Reshaping a minibinder against a DUF306 protein

The starting design was a 65-residue minibinder that laid its first strand along an exposed strand of the target and rested its first and third helices on the neighbouring surface. The target was a DUF306 domain-containing protein from Sphingomonadales, possibly just one domain of it. Every structure and outcome here is a prediction, with no binding measurement behind it.

Target sequence: MKKCTAFSAAALTAAFLALAGCTGDTATRPPAEVPPPAASGLSGTSWKLVNFQSSDDAQGTATPGEGRSYTLEFGADGALAMQLDCNRGRATYAAGASNALTIGPVASTRALCPQPDIGQTLAARLPDVASYTLRDGHLFLALKMDGGIFEFAPL

Starting binder sequence: QKVYESNLNAEIFDELWAYVVKNNGKAPKEFLERLAKKNGGPSPEFKRELYEMAEYLRKALARRA

In silico complex, binder last:
Amino acid sequence: MKKCTAFSAAALTAAFLALAGCTGDTATRPPAEVPPPAASGLSGTSWKLVNFQSSDDAQGTATPGEGRSYTLEFGADGALAMQLDCNRGRATYAAGASNALTIGPVASTRALCPQPDIGQTLAARLPDVASYTLRDGHLFLALKMDGGIFEFAPL
Amino acid sequence: QKVYESNLNAEIFDELWAYVVKNNGKAPKEFLERLAKKNGGPSPEFKRELYEMAEYLRKALARRA
Repeated sequence: MKKCTAFSAAALTAAFLALAGCTGDTATRPPAEVPPPAASGLSGTSWKLVNFQSSDDAQGTATPGEGRSYTLEFGADGALAMQLDCNRGRATYAAGASNALTIGPVASTRALCPQPDIGQTLAARLPDVASYTLRDGHLFLALKMDGGIFEFAPL
Repeated sequence: QKVYESNLNAEIFDELWAYVVKNNGKAPKEFLERLAKKNGGPSPEFKRELYEMAEYLRKALARRA
């Protein structure tokens, strides 16, 4: 009588992982060298605002009004001094590894400056700075959460 | 993350800031009273502003530590 033939075809995809084989123990490391990033980067420098580039490409670039002056001065003691056109502002700053930058809350005077005045935007967003870049003699301050970039020229 | 806006004139503003930063957020009553007298005899509104800014700076600097 007739033979019963049963077969199952199973297609198996083999995933293969190439493991590069060695994890060696890292023995004693040399003493840590602590770089002084504030002395090599921002400390003792002064800058004037060129623009604010919003992260939203449709928003465009905001610039200081004609004849207006917005400056940052990075002191050696972690003091950040600001000119906000007709106002003064103050904050603290700390530069860290990998160009990290932390700016504390800003205090400022509240004189009425001529309009338009980008100083309110600058002062309000400085605590959102996460990093800095020095490029082509300019300073770029990047906001956290991809919030935008302030560009400064040297004084 | 708000800007603290002060009605202090720029000279008093700068002096208060520098002192508080140098002294790790401390602004003794005696120092604040000297600043008030330097402004030509404080109004109650001026003294309130001075103490409010000092307290703001103390809190902001404590968060940095």

On the binder's strand, Y4 and S6 made backbone hydrogen bonds with target V106, S108 and R110, while V3 nestled against target V106, A123 and A124. From the first helix, F13 spread across two target strands, and D14 formed salt bridges with target R88 and R90. From the third helix, Y56 and A60 met target P105, and R64 leaned on target T92. This design was the first baseline, meaning the best so far, against which the next variant was judged.

The first variant was D14Y+R64Q, and computed binding went down. It could not be placed reliably on the target, so its contacts were unknown. Tyrosine lacks the charge that had paired D14 with two target arginines, a plausible cost, but the swap beside target T92 may also have mattered.

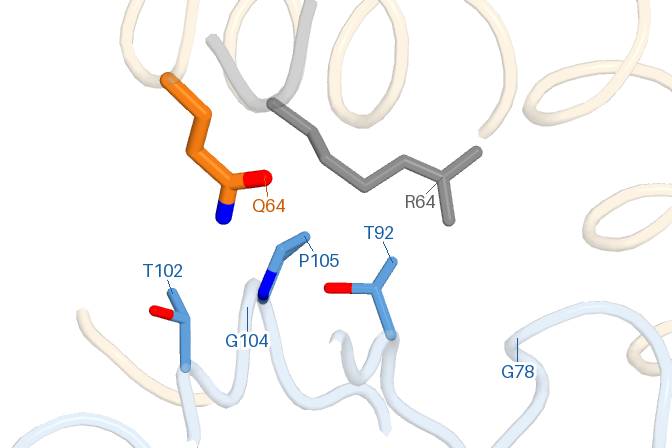
R64Q is shown near target T92 and P105, with the old side chain in gray, the new one in orange and target residues in blue. Only one of the repeated predictions is pictured each time, with dashes for its possible hydrogen bonds; only those that persist from model to model count as bonds in the text.

With Y4P+Y56F, the modelled interface deteriorated. Again, no trustworthy placement emerged. Proline has no backbone NH to donate, so it probably disturbed the strand pairing at position 4. Phenylalanine also lacks the hydroxyl with which Y56 had bonded to the backbone of target V106.

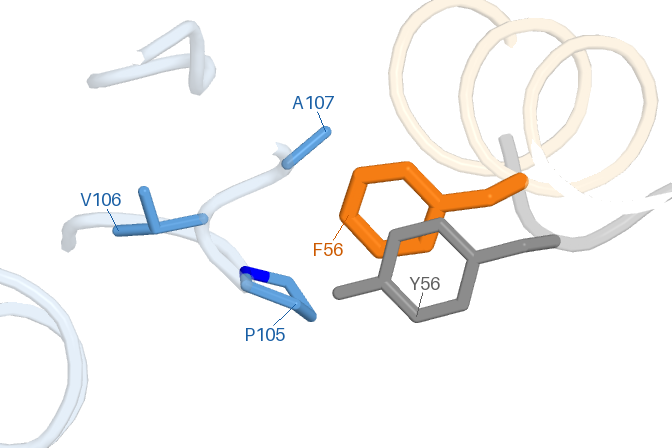
Y56F is shown beside target P105, V106 and A107.

The single swap L61V was expected to hurt. L61, in the third helix, had only grazed target T92, and the variant's position was too uncertain for contacts to explain anything. Valine suits helices less well than leucine, so the cost may have lain within the binder.

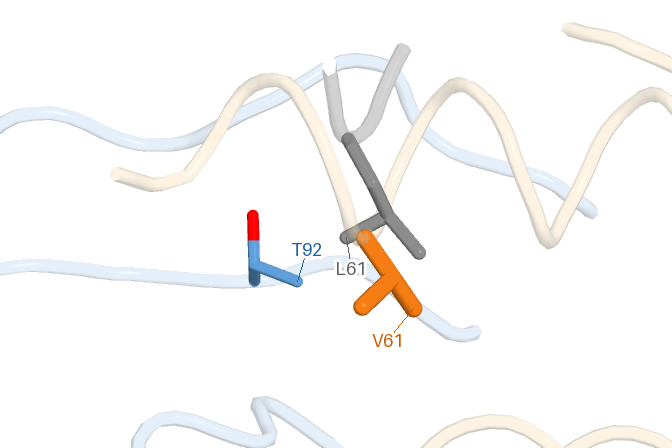
L61V appears with target T92.

Next came A18D, and computed binding went up sharply. The alanine, in the first helix, had made no lasting contact, whereas aspartate formed a salt bridge with target R90. A second acid one turn from D14 seems to have suited this arginine-rich patch. Binder W17 also picked up target P105, and V3 traded target A123 for P127. A18D entered the baseline.

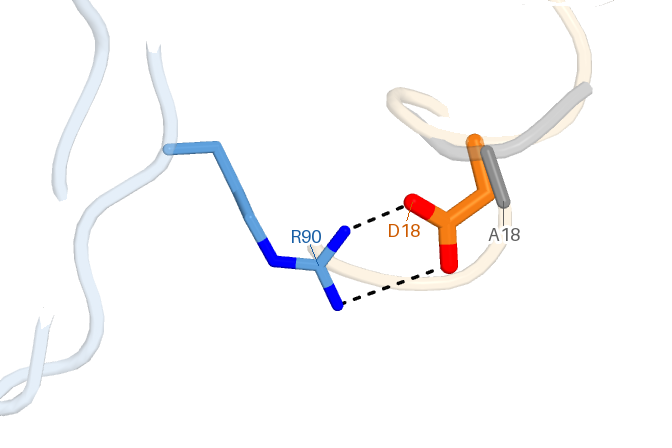
A18D is drawn with target R90.

The modelled interface improved with E5Q+A60I. On the strand, glutamine still lay against target R110 and added a hydrogen bond to target Q120. On the third helix, isoleucine offered target P105 a larger hydrophobic surface than alanine had. Binder K2 also gained a backbone bond to target V106, extending the strand pairing. Neither swap could be credited separately, and both were carried forward.

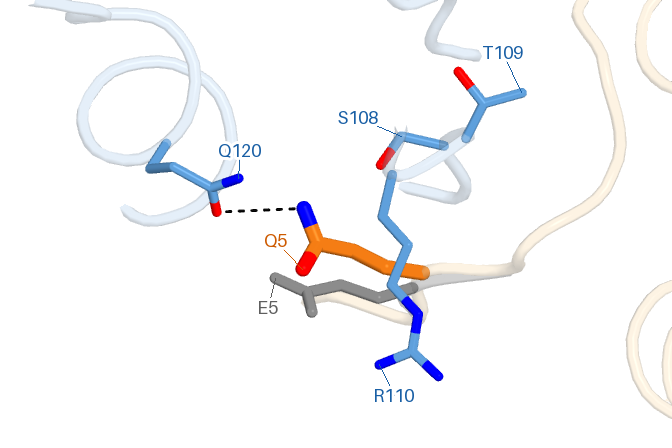
E5Q is shown among target S108, T109, R110 and Q120.

Y4K+W17Q sent computed binding far down. The contacts did not explain it: K4 kept the backbone bonds to target V106 and S108, and Q17, like the tryptophan, rested on target R90. Replacing two aromatics with flexible polar side chains may have weakened the binder's own packing.

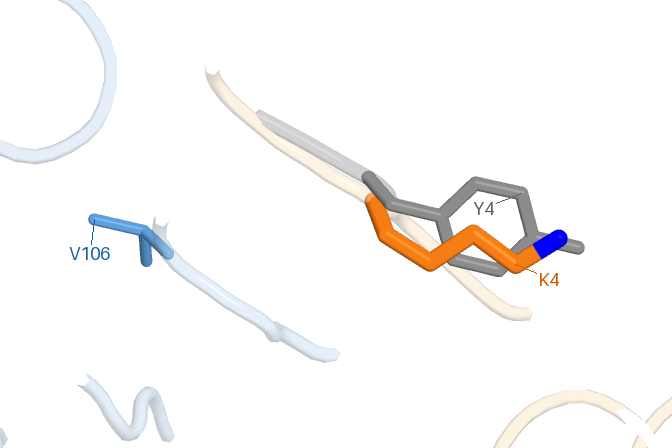
Y4K appears next to target V106.

With V3M+Y56I, computed binding stayed about level. Methionine kept target A124 and reached A123 but let go of V106. I56 lost the tyrosine's hydrogen bond and only brushed target A107, while binder Y4 and I60 picked up contacts nearby. Gains and losses may have cancelled, and the baseline stood.

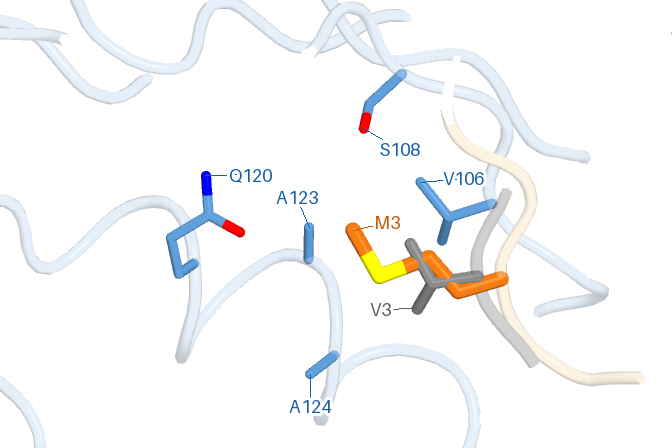
V3M is shown with target V106, A123 and A124.

The pair Y4F+A10N was expected to help. Phenylalanine preserved the backbone pairing at position 4. In the first helix, A10 had simply touched target R88, but asparagine hydrogen-bonded to the backbone of target C86 and R88, bonded to T109 and lay against N87. An amide can both donate and accept hydrogen bonds, which fits this polar corner and makes A10N the likelier contributor, though it was not tested alone. Both swaps joined the baseline.

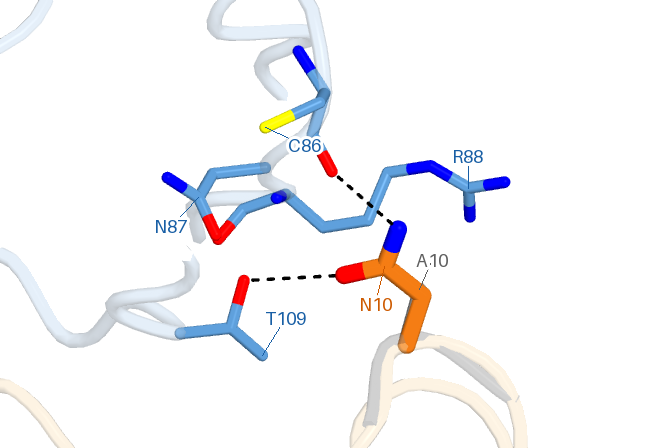
A10N is drawn among target C86, N87, R88 and T109.

L61P made the modelled interface deteriorate badly. Little direct contact was at stake, only the leucine's glancing touch on target T92. Elsewhere on the same helix, however, E49 lost its salt bridge to target R110, M53 left target A107, and Y56 stopped resting on target V106. Proline probably distorted the helix. Together with L61V, this suggested a structural role for the leucine.

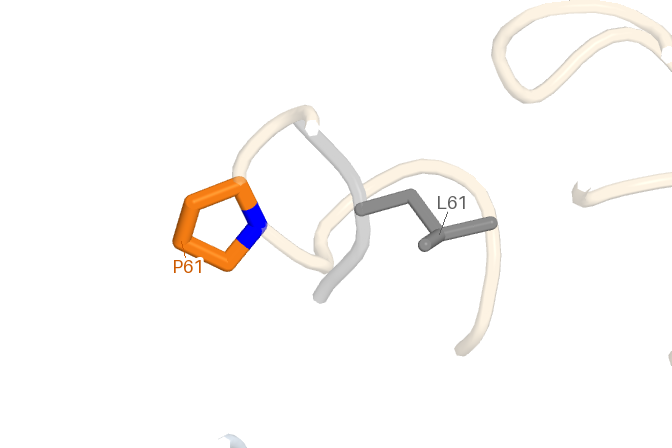
L61P is shown with the old binder overlaid on the new pose and no target residue near enough to draw.

Computed binding went down with K2W. Tryptophan kept the backbone bond to target V106 and added contact with target P127, so the contacts offered no clear cause. One possibility is that a positive side chain was better suited to the neighbourhood of the target's acidic D128.

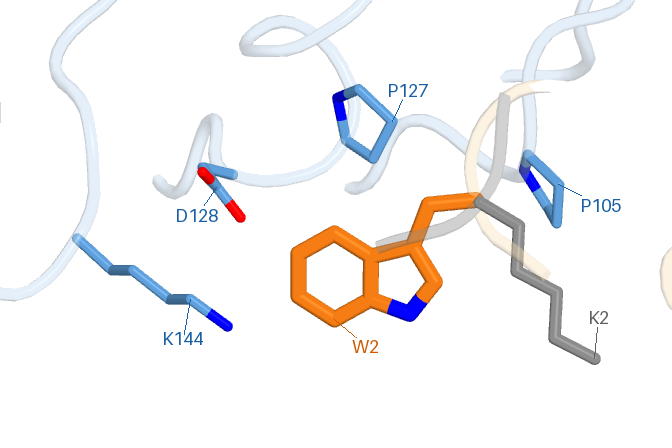
K2W appears with target P105, P127, D128 and K144.

The triple swap Q1W+E49W+I60M was expected to hurt greatly. Position 1 stayed free of the target. W49 gave up the salt bridge to target R110 and lay instead on target R90, P105, V106 and A107, while M60 left target P105. Binder Q5 and N7 also lost hydrogen bonds. The third helix appeared to have been repositioned, with new aromatic contact failing to repay the losses.

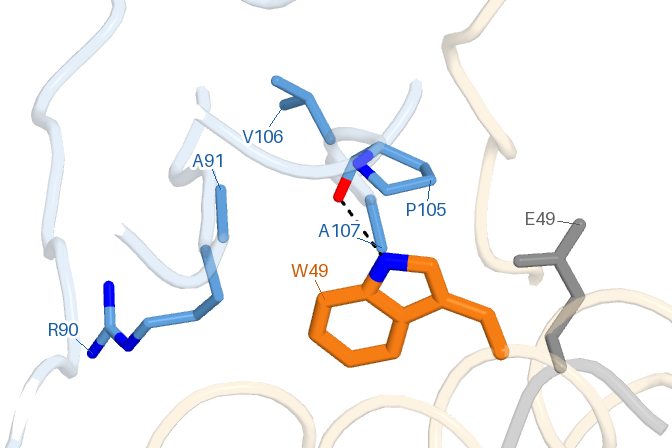
E49W is shown near target R90, P105, V106 and A107, with the old binder overlaid on the new pose.

With F4K+N10D+R64A, computed binding went down steeply. The binder shifted, and both positions 2 and 4 lost their backbone pairing. D10 merely touched target R88, and A64 met target P105 where arginine had met T92. Aspartate cannot donate side-chain hydrogen bonds as asparagine does, which probably undid the network at position 10, although the blame could not be divided among the swaps.

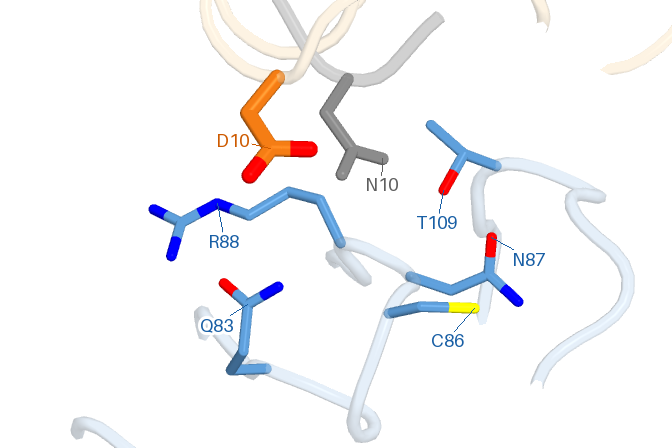
N10D is drawn with target C86, N87, R88 and T109.

The modelled interface deteriorated markedly with Q1R+Q5L. R1 only skimmed target P105, where glutamine had made no stable contact. L5 still lay on target R110 but could not hydrogen-bond to target Q120, and binder E49 lost its salt bridge to target R110. This suggested that position 5 needed a polar group, though the added charge at position 1 may have contributed.

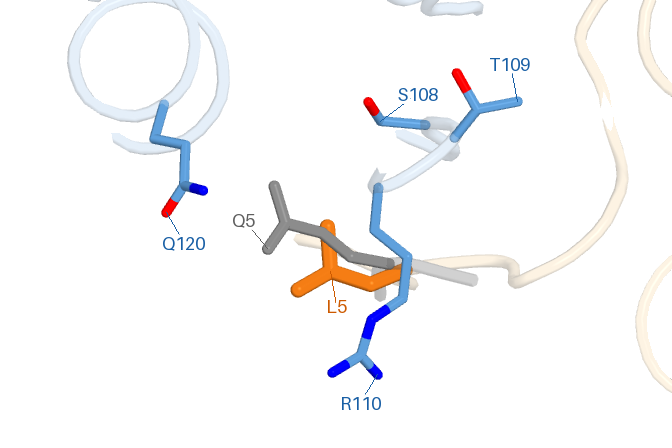
Q5L appears among target S108, T109, R110 and Q120.

S6D alone drove computed binding far down. Serine had paired through its backbone with target S108 and R110, whereas aspartate hardly reached R110. The binder moved, and F4 lost its backbone bonds too. Despite the nearby arginine, a charged group seemed hard to accommodate here, and aspartate is also a poor strand former.

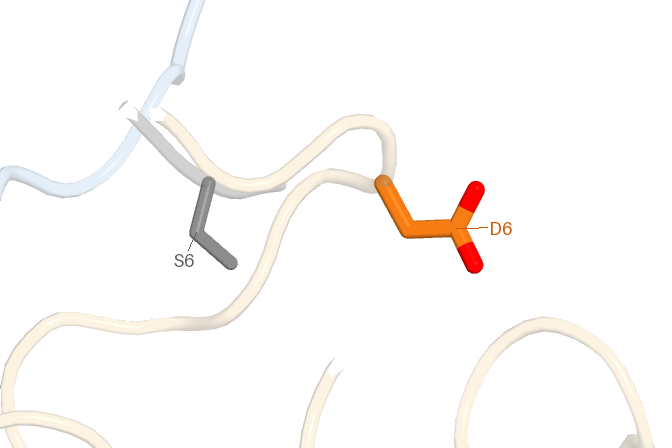
S6D is shown with the old binder superimposed on the new pose and no target residue within drawing range.

For K2R+V3L+N9P, computed binding went up. Arginine kept the backbone bond to target V106, lay against P127 and formed a salt bridge with D128, a pairing that tryptophan could not have offered. Leucine extended the valine's contact with target V106 to A123 and A124. Proline, like the asparagine before it, only grazed target T109, though it may have stiffened the loop. All three were kept, their separate shares unknown.

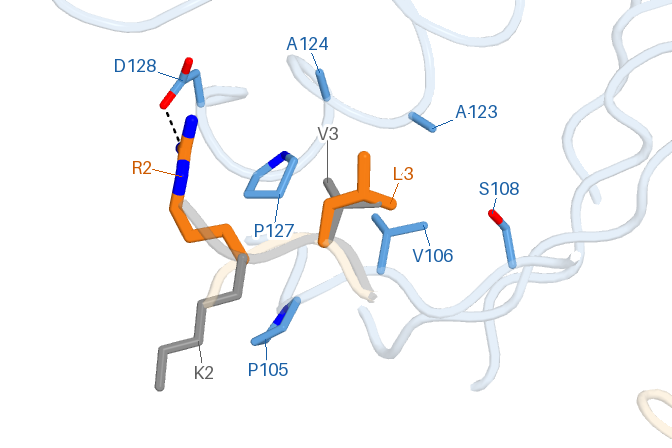
K2R and V3L are shown with target V106, A123, A124, P127 and D128.

Y56F by itself left computed binding essentially unchanged. The hydrogen bond to target V106 disappeared, but the ring covered target P105, V106 and A107. The hydroxyl therefore looked dispensable, pointing to proline as the trouble in Y4P+Y56F, albeit on a different baseline. Tyrosine was retained.

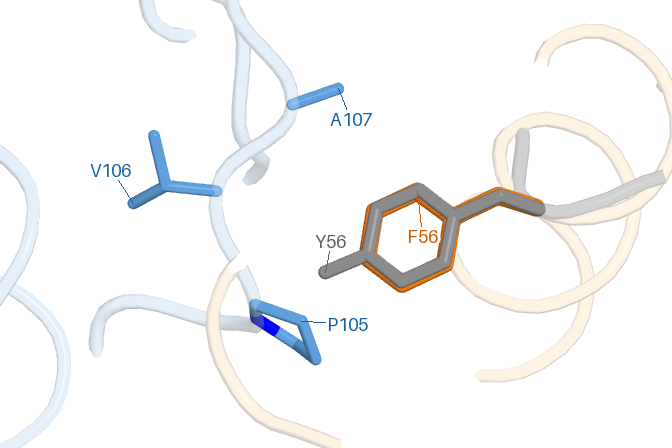
Y56F is drawn against target P105, V106 and A107.

F13L+Y56I was expected neither to help nor to hurt. Leucine held on to target R88, S108 and T109 but lost G89, R90 and A107, and I56 made no lasting contact. Binder F4 and W17 gained contacts with target P105 and A91 respectively, perhaps compensating. Even a residue as well connected as F13 thus appeared replaceable, though the baseline did not change.

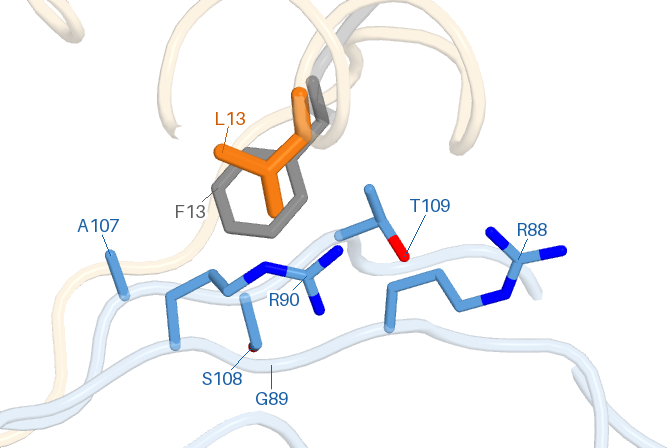
F13L is shown over target R88 to R90 and A107 to T109.

With S6Y, the modelled interface deteriorated. Tyrosine preserved the backbone pairing, but binder N7 lost its hydrogen bond to target R110, Y56 lost its bond to target V106, and M53 left target A107. Contacts gained by F4, W17 and D18 apparently fell short of compensating. The bulky ring may have crowded its neighbours, and serine stayed.

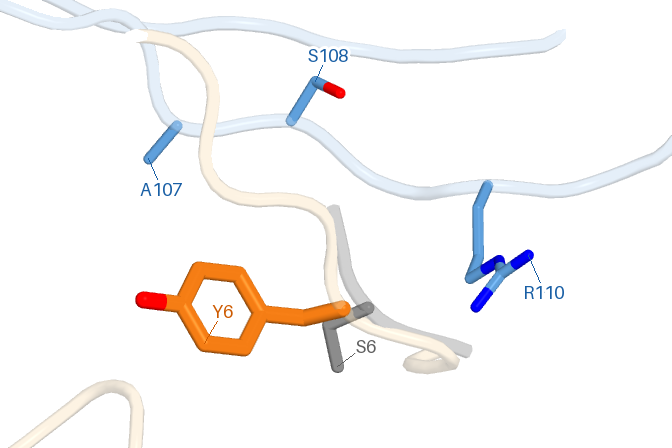
S6Y appears beside target A107, S108 and R110.

The best design overall carried K2R+V3L+Y4F+E5Q+N9P+A10N+A18D+A60I. Its computed binding was far above that of the start, and its interface was predicted with confidence.

Final binder sequence: QRLFQSNLPNEIFDELWDYVVKNNGKAPKEFLERLAKKNGGPSPEFKRELYEMAEYLRKILARRA

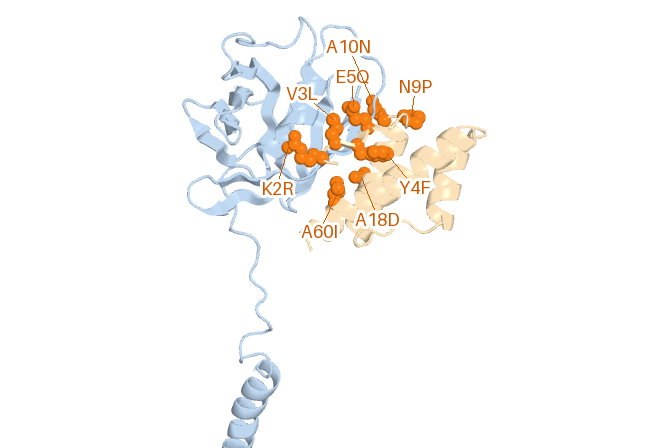
The whole final complex is shown with the target in pale blue, the binder in pale orange and side chains that differ from the start as orange spheres.

So what did this target want? The predictions favored a binder strand paired with target V106, S108 and R110 through positions 2, 4 and 6. Along it, they favored arginine at 2 for target D128, a hydrophobic residue at 3 for target A123 and A124, an aromatic at 4, glutamine at 5 for target Q120, and a small, neutral serine at 6.

On the first helix, they favored asparagine at 10, hydrophobic cover at 13, tryptophan at 17, and acids at 14 and 18 facing target R88 and R90. A18D was the only swap to bring a gain by itself, although its salt bridge was not a steady feature of the final model. On the third helix, they favored E49 for target R110, isoleucine at 60 for target P105, and a supporting leucine at 61, while position 56 was tolerant. Many of these preferences rested on combined swaps.

The predictions argued against proline in the pairing strand or third helix, lysine at 4, an acid or a bulky ring at 6, and trading well-placed polar partners for hydrophobic bulk.